Designing a helical minibinder for ureidoglycolate hydrolase

A phenylalanine on an exposed strand, surrounded by leucines and bordered by a tyrosine and several arginines, marks this site on ureidoglycolate hydrolase from Pseudomonadota. Every structure and binding effect described here is computed, with nothing measured.

The target sequence is MFTGEWQGDILYGRNDAVGGHYVLGWSTDPQSASAAHQTAPRDQVLLWHMNYHPDGGQLFFPLENKPFIVPVAMPGDDLKPDDIIALWCDGAQGLYIHPNIWHEGIFPVEDSQRFLDRQGRVHARVSCDIGAEFGVYLSCPLKL

The 94-residue starting binder is QSFLDEVVDISLEYYREQMPEHPIPDLTPAKAAKLREILKAVIIAEVPDEEWRRARAGAAAGGGSGRLTEDQIKRMVVPSLLDTIKELSEALAQ

In silico complex, binder last:
């Protein structure tokens, strides 16, 4: 079970099997972002990381019918910021990400959202730290 | 689609037989429908495309291969769903 949860300006991911939190992104500049900031409408999430799995696909299926965003890019180890698109999903159905498709996720639009996540037969993962590689973070709008 | 419904039914019955200490919680009709919808998606993601083509060909031919298809599904998928059914049913009951 995967849970995406906003705390103030910071979007955390949690995997119930592992028990830790990790940062998926921020609604403002990471240096200014605070989990203690109270709710204001969030306009964006800043993307810092992408990954793909060469030998298995991954299913994300929401437990709640709420919208969410998934950044994706076509296969290729020379990932560039212009290759990345943000998919808007209304939450009525799940998303299956084929092997080698770049992705990160999942970005709930509302304060939190739970997902069944299932990965195929594999553990291989290739990562890109967008901040370190390109010196920027990419904005994914939280509104259409 | 009725084929996936049958696989879900078989998987839930197997879960009840194998997991008596972890009964499926009472779910509202909407949450029970969500459980089934997610399990269908998991089954599709776990079964190789080759096995799906074989199973669909059997169903299209009027069920002559249904016996083999059920045995294949029980061996490959049904036991693998036990932890998933437990996790989903508990999460949906919250």
């Amino acid at each position: 079970m995967f849970t995406g949860e906003w705390q103030g300006d910071i979007l955390y991911g949690r995997n119930d099997a592992v028990g830790g939190h990790y940062v998926l992104g921020w609604s403002t500049d990471p240096q200014s972002a605070s989990a203690a900031h109270q709710t204001a409408p969030r306009d964006q999430v800043l993307l810092w990381h992408m990954n793909y799995h060469p030998d298995g696909g991954q299913l994300f299926f929401p437990l709640e019918n709420k919208p969410f965003i998934v950044p994706v890019a076509m296969p290729g180890d020379d990932l560039k910021p212009d290759d990345i698109i943000a998919l808007w999903c209304d939450g009525a159905q799940g998303l299956y990400i084929h092997p080698n498709i770049w992705h990160e996720g999942i970005f709930p639009v509302e304060d939190s959202q739970r997902f069944l996540d299932r990965q195929g037969r594999v553990h291989a993962r290739v990562s890109c730290d967008i901040g370190a590689e390109f010196g920027v973070y990419l904005s994914c709008p939280l509104k259409l | 689609q009725s084929f996936l419904d049958e696989v879900v039914d078989i998987s839930l019955e197997y879960y009840r037989e194998q997991m008596p200490e972890h009964p499926i919680p009472d779910l509202t009709p909407a949450k029970a429908a969500k459980l089934r919808e997610i399990l269908k998606a998991v089954i599709i993601a776990e079964v190789p495309d080759e096995e799906w083509r074989r199973a669909r060909a059997g169903a299209a031919a009027g069920g002559g291969s249904g016996r083999l298809t059920e045995d294949q599904i029980k061996r490959m998928v049904v036991p693998s769903l036990l932890d998933t059914i437990k996790e989903l049913s508990e999460a949906l009951a919250q």

On binder helix 2, E37, I38 and A41 gather around that phenylalanine, target F61, while K34 hydrogen-bonds to target N65 and A45 rests on target L59 and Y96. Helix 3 lays L88 and L92 against target L116 and L63, and its T84 and E87 engage target R118. Each variant is built on the best design so far, the baseline.

L88F scores far below the baseline. The leucine sits against target L116, and with phenylalanine the binder has no reliable placement. The rigid ring is still hydrophobic, so shape may be the difficulty.

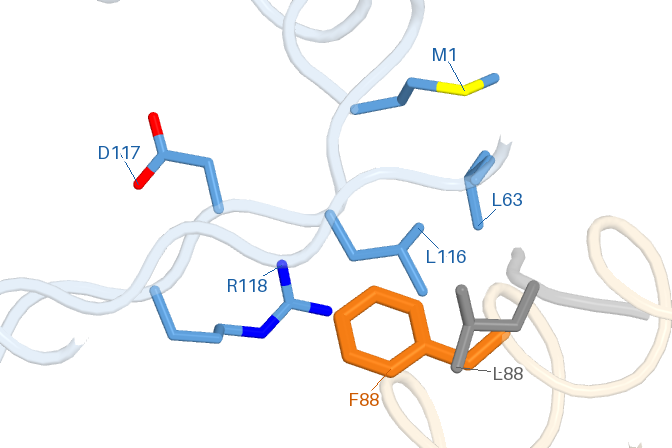
L88F, with the old side chain gray, the new one orange and target residues, including L63, L116 and R118, blue. The close-ups each come from a single predicted structure, whose polar contacts are dashed; the text counts only contacts that most of the models share.

Pairing T84S with L88F also lands far below. Binder T84 touches target L116 and hydrogen-bonds to R118. Serine keeps the hydroxyl and sheds a methyl, but any room this frees does not restore a credible complex.

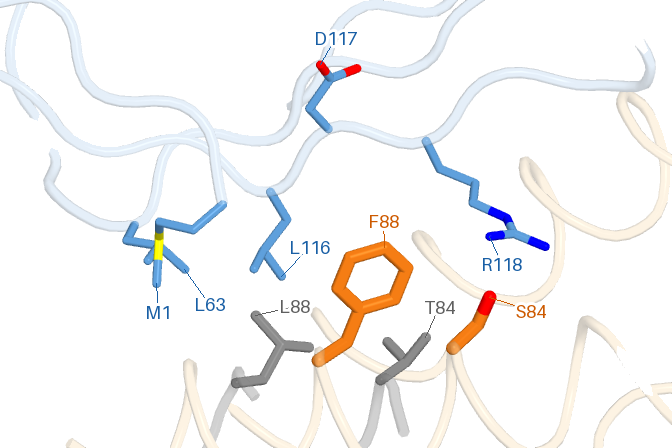
T84S and L88F near target L63, L116 and R118.

A91H, on helix 3, scores far below the baseline. The alanine hydrogen-bonds to target R114 through its backbone. Histidine could in principle do the same, so the uncertain docking that follows probably reflects its bulk.

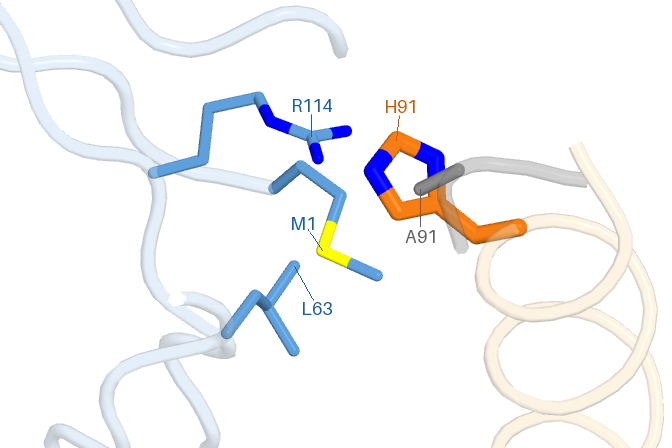
A91H beside target M1, L63 and R114.

Together, A41G, E87P and L88Y fall far below, with no dependable pose. Glycine removes the methyl resting on target L59 and F61, proline gives up a salt bridge to target R118, and tyrosine puts a ring by target L116. Glycine and proline also tend to destabilize helices, so there are several suspects.

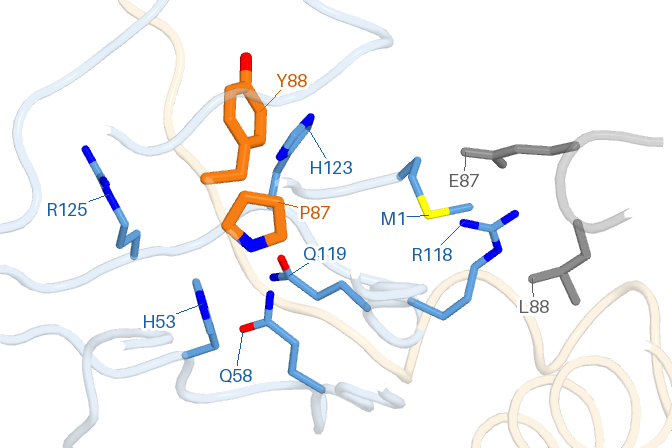
L88Y and E87P laid onto the earlier pose, near target M1, R118 and Q119.

The variant with I38L, V42E and E87Q scores below the baseline, and its placement is uncertain. It reshapes the side chain nestled among target F61, L63 and L116, puts a charge where valine grazes target L59 and L116, and neutralizes the partner of target R118. Any of these could contribute.

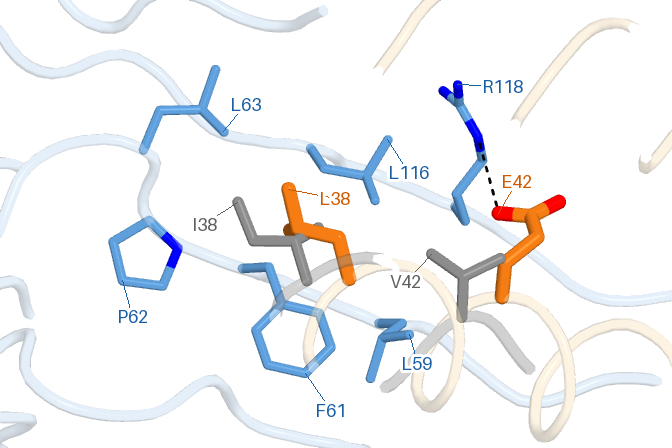
I38L and V42E facing target L59, F61, L63 and L116.

Combining E87K, L88A and A91V puts the design far below. Lysine brings a positive charge toward target R118, alanine shortens the reach to target L116, and valine adds branching near target R114. No trustworthy complex emerges to separate these effects.

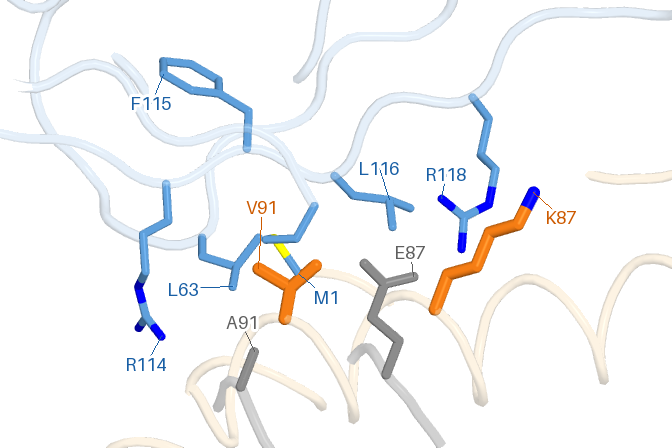
E87K and A91V laid onto the earlier pose, with target M1, R114 and R118.

K34R, E37D and A41I score far below as a set. The original residues hydrogen-bond to target N65 and cover target F61 and L59; their replacements find no clear seat. Both charges are conserved, which suggests a problem of reach or size.

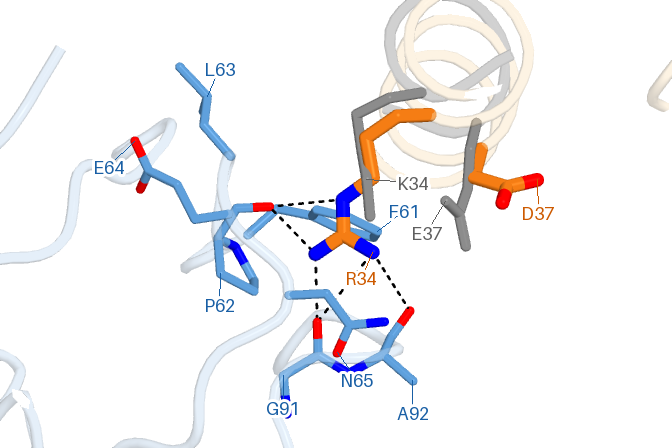
K34R and E37D around target F61, L63 and N65.

E46M with W52R, both on helix 2, scores above the baseline. Neither original residue holds a steady contact, nor does M46 here, but R52 hydrogen-bonds to target Y96 and leans on P99. Binder D49 also gains hydrogen bonds to target Y96 and the G57 backbone. This polar network plausibly explains the gain, although neither substitution is tested alone. Both carry forward.

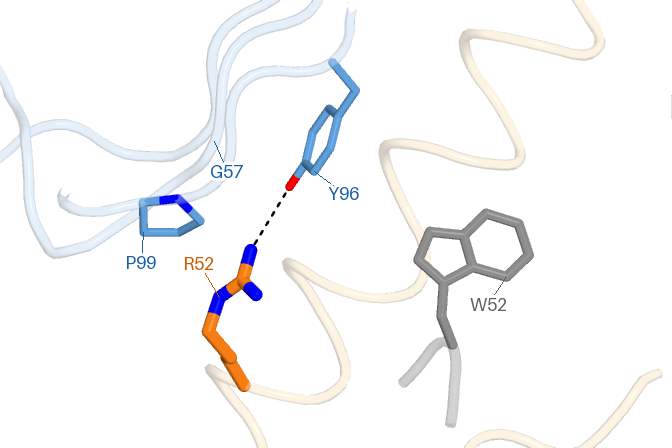
W52R with target G57, Y96 and P99, the old binder laid onto the new pose.

R52H, L88E and A91M come out far below the new baseline, without a settled binding mode. Histidine may be too short to bridge target Y96 and P99, glutamate puts charge by target L116, and methionine enlarges the alanine beside target R114.

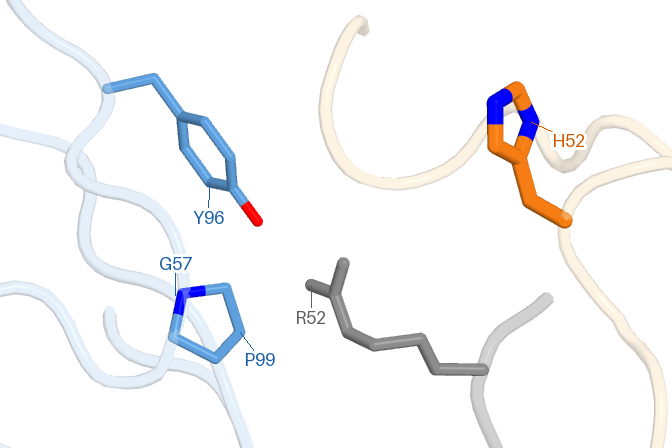
R52H laid onto the earlier pose, near target G57, Y96 and P99.

E37K plus T84L scores about level and is not kept. Lysine still lies on target F61 and adds a hydrogen bond to the target A92 backbone, while binder K34 gains contacts along target F61 to L63. However, L84 only brushes the target and cannot hydrogen-bond to its R118. The E87 salt bridge goes too, as does some packing by binder I38 and A45, so gains and losses may cancel.

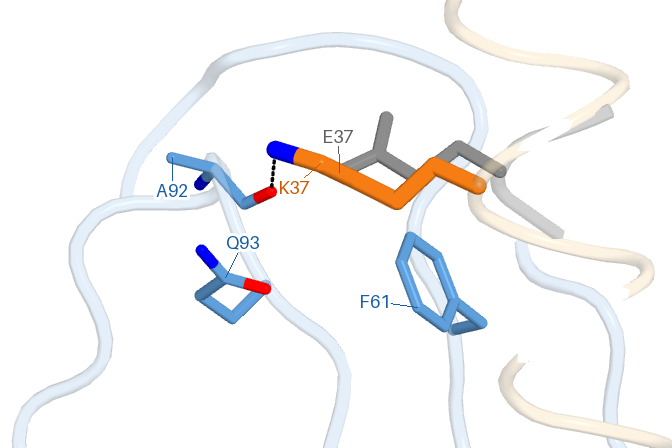
E37K beside target F61, A92 and Q93.

With A45D and A91L, the design drops far below and cannot be placed reliably. Aspartate would press a charge against target L59 and Y96, where a methyl sits comfortably, and leucine adds bulk near target R114.

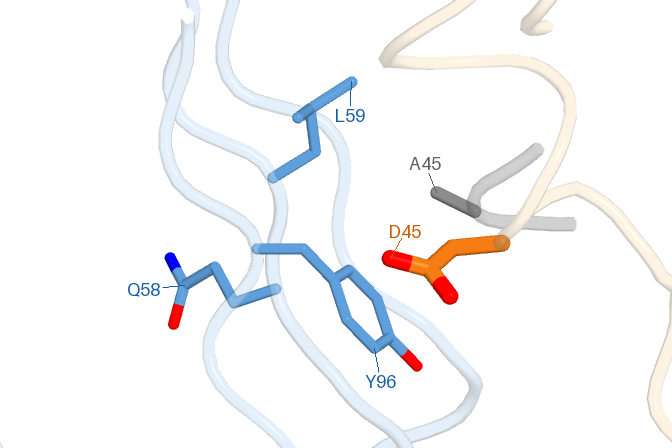
A45D laid onto the earlier pose, facing target Q58, L59 and Y96.

R53K with A91L likewise scores far below, leaving the docking unresolved. Binder R53 only skims target R121 and lysine preserves its charge, so given A91H, the leucine is the likelier cause.

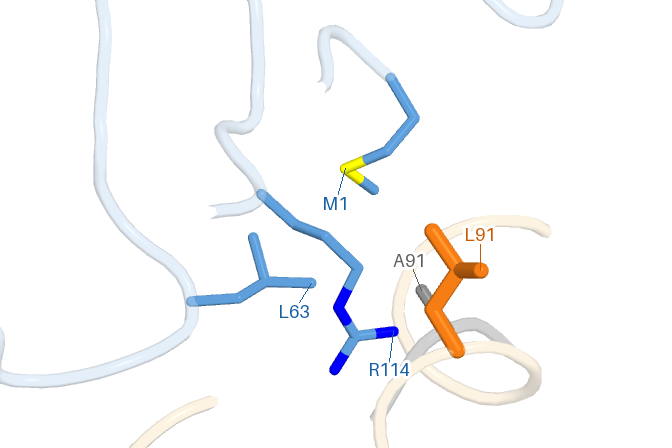
A91L laid onto the earlier pose, by target M1, L63 and R114.

A45V, D49E and E87Q together rank far below the baseline, with no convincing pose. Valine may crowd target L59 and Y96, the longer acid may overshoot the hydrogen bonds to target G57 and Y96, and glutamine cannot form a salt bridge with target R118.

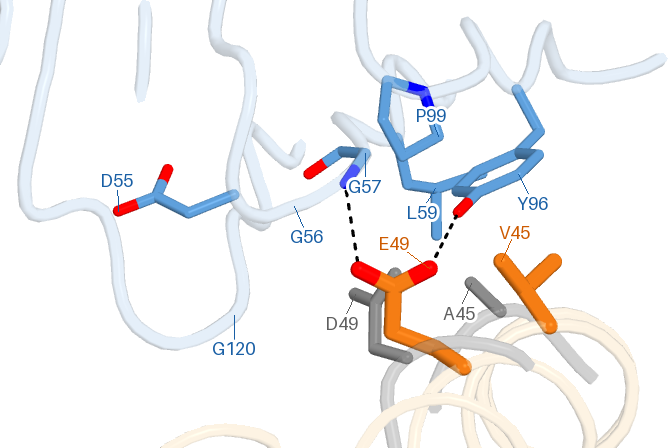
D49E and A45V near target G57, L59, Y96 and G120.

P48V scores above the baseline and is kept. Proline scarcely reaches target Y96, whereas valine settles against it, and binder R52 trades its hydrogen bond with Y96 for one to the target P54 backbone. Better cover of the ring could explain the gain, as could restoring a backbone NH to helix 2.

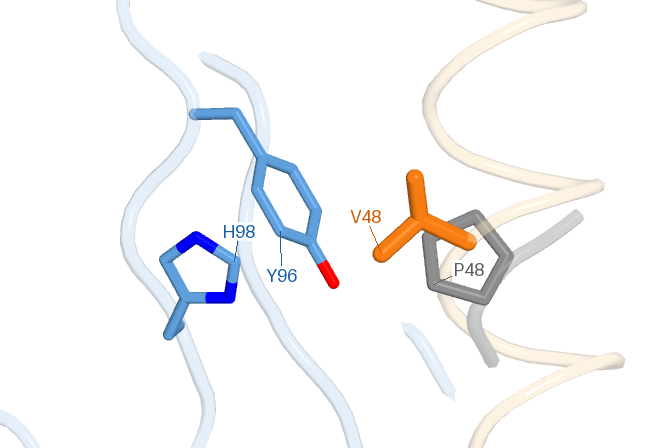
P48V beside target Y96 and H98.

P29A leaves the score about unchanged and is not adopted. Neither residue at this helix 2 position holds a target contact, so removing a proline is evidently not always an advantage.

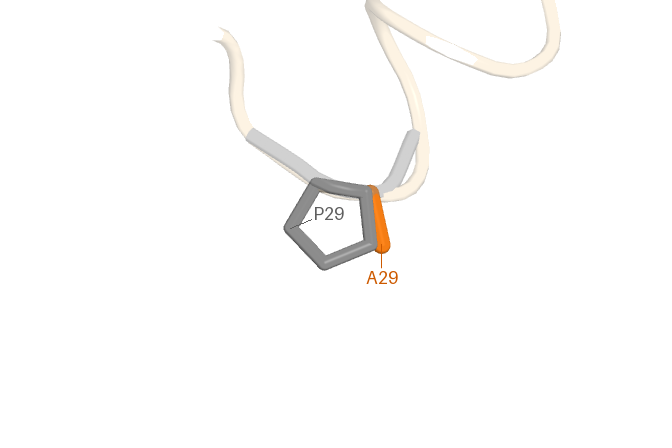
P29A, with no target residue close enough to draw.

E37L roughly ties with the baseline, which stays. Leucine lies on target F61 as glutamate does, and binder R53 no longer sits close to the like-charged target R121. Since lysine also makes the F61 contact, a stretch of aliphatic carbon may be enough here.

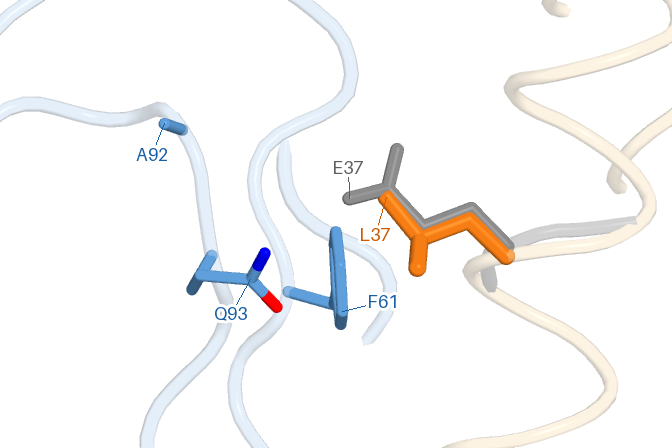
E37L with target F61, A92 and Q93.

A91R scores far below the baseline. Arginine keeps the backbone hydrogen bond to target R114, touches M1 and forms a salt bridge with target D16, and binder K34 and V42 gain contacts too. Yet binder E37, A45 and R52 lose their holds on target F61, L59 and P54, respectively. The long side chain may shift how the whole binder sits, though the contacts do not fully explain so large a drop.

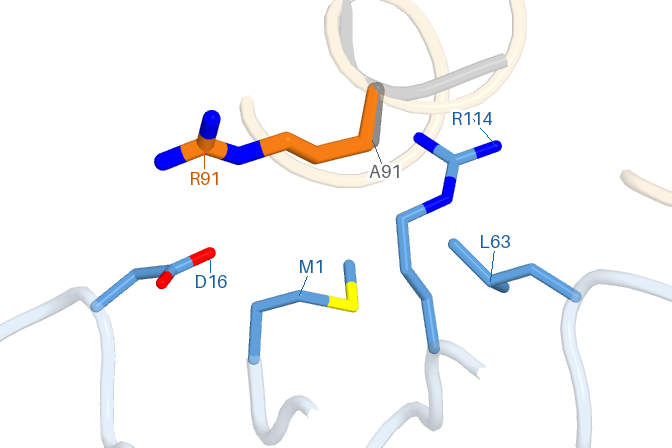
A91R among target M1, D16, L63 and R114.

On its own, L88E falls far below. In this baseline the leucine only grazes target M1 and L63, yet glutamate leaves no well-defined complex. A charge may be costly in these greasy surroundings, or may disturb the binder's own packing.

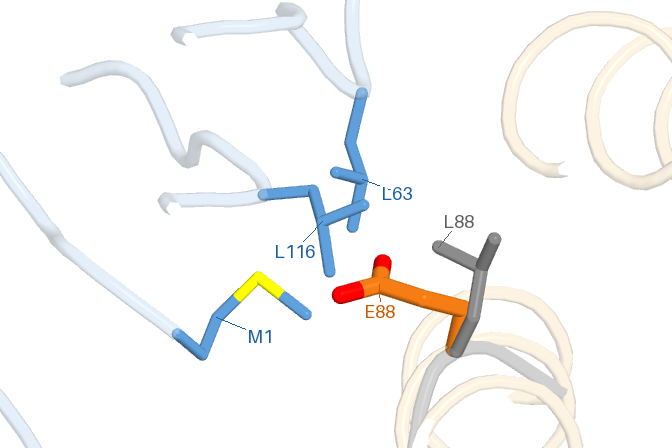
L88E laid onto the earlier pose, near target M1, L63 and L116.

K31Q, I44R and A59L, all on binder helix 2, score above the baseline and are retained. None of these positions holds a steady target contact before or after, and binder T84 and E87 lose their polar links to target R118. The contacts do not explain this gain.

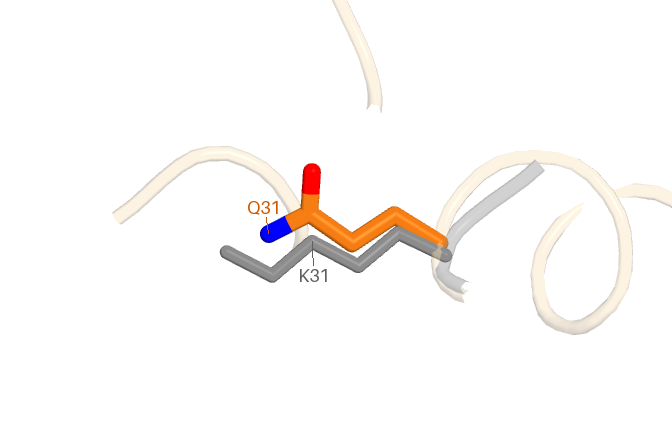
K31Q, with no target residue near enough to show.

That variant is the best overall. It carries K31Q, I44R, E46M, P48V, W52R and A59L, scores far above the start and has a confidently predicted interface.

Its sequence is QSFLDEVVDISLEYYREQMPEHPIPDLTPAQAAKLREILKAVIRAMVVDEERRRARAGLAAGGGSGRLTEDQIKRMVVPSLLDTIKELSEALAQ

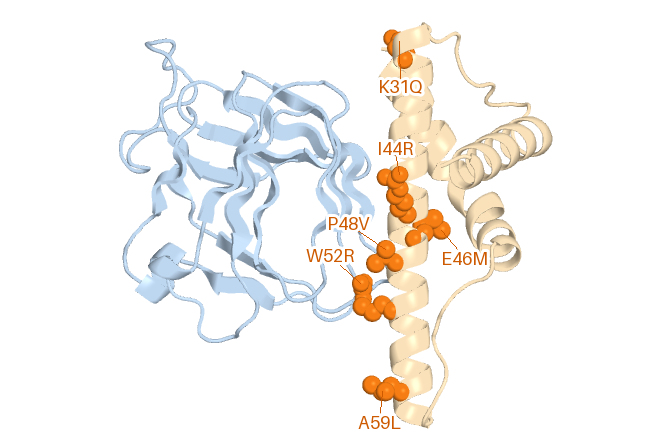
The whole final complex, target pale blue and binder pale orange, with side chains that differ from the start as orange spheres.

The predictions favor a closely fitted hydrophobic face on the target's strands: binder I38 among target F61, L63 and L116, small alanines at 41 and 45, and leucines at 88 and 92 against target L116 and L63. Position 37 can cover target F61 with glutamate, lysine or leucine. Around target Y96 they favor binder V48 against the ring, D49 hydrogen-bonding to it and to the target G57 backbone, and R52 reaching target P99. In the final model, target R118 pairs with binder D49 and lies against M46, while binder K34 and E87 hold target N65 and M1 at the rim.

For predicted binding, the clearest things to avoid are a ring or an acid at 88 and a large side chain at 91, even one that adds a salt bridge. Substitutions at 38, 41, 45, 49 and 87 also score poorly, but only ever in combination, so those preferences are less certain.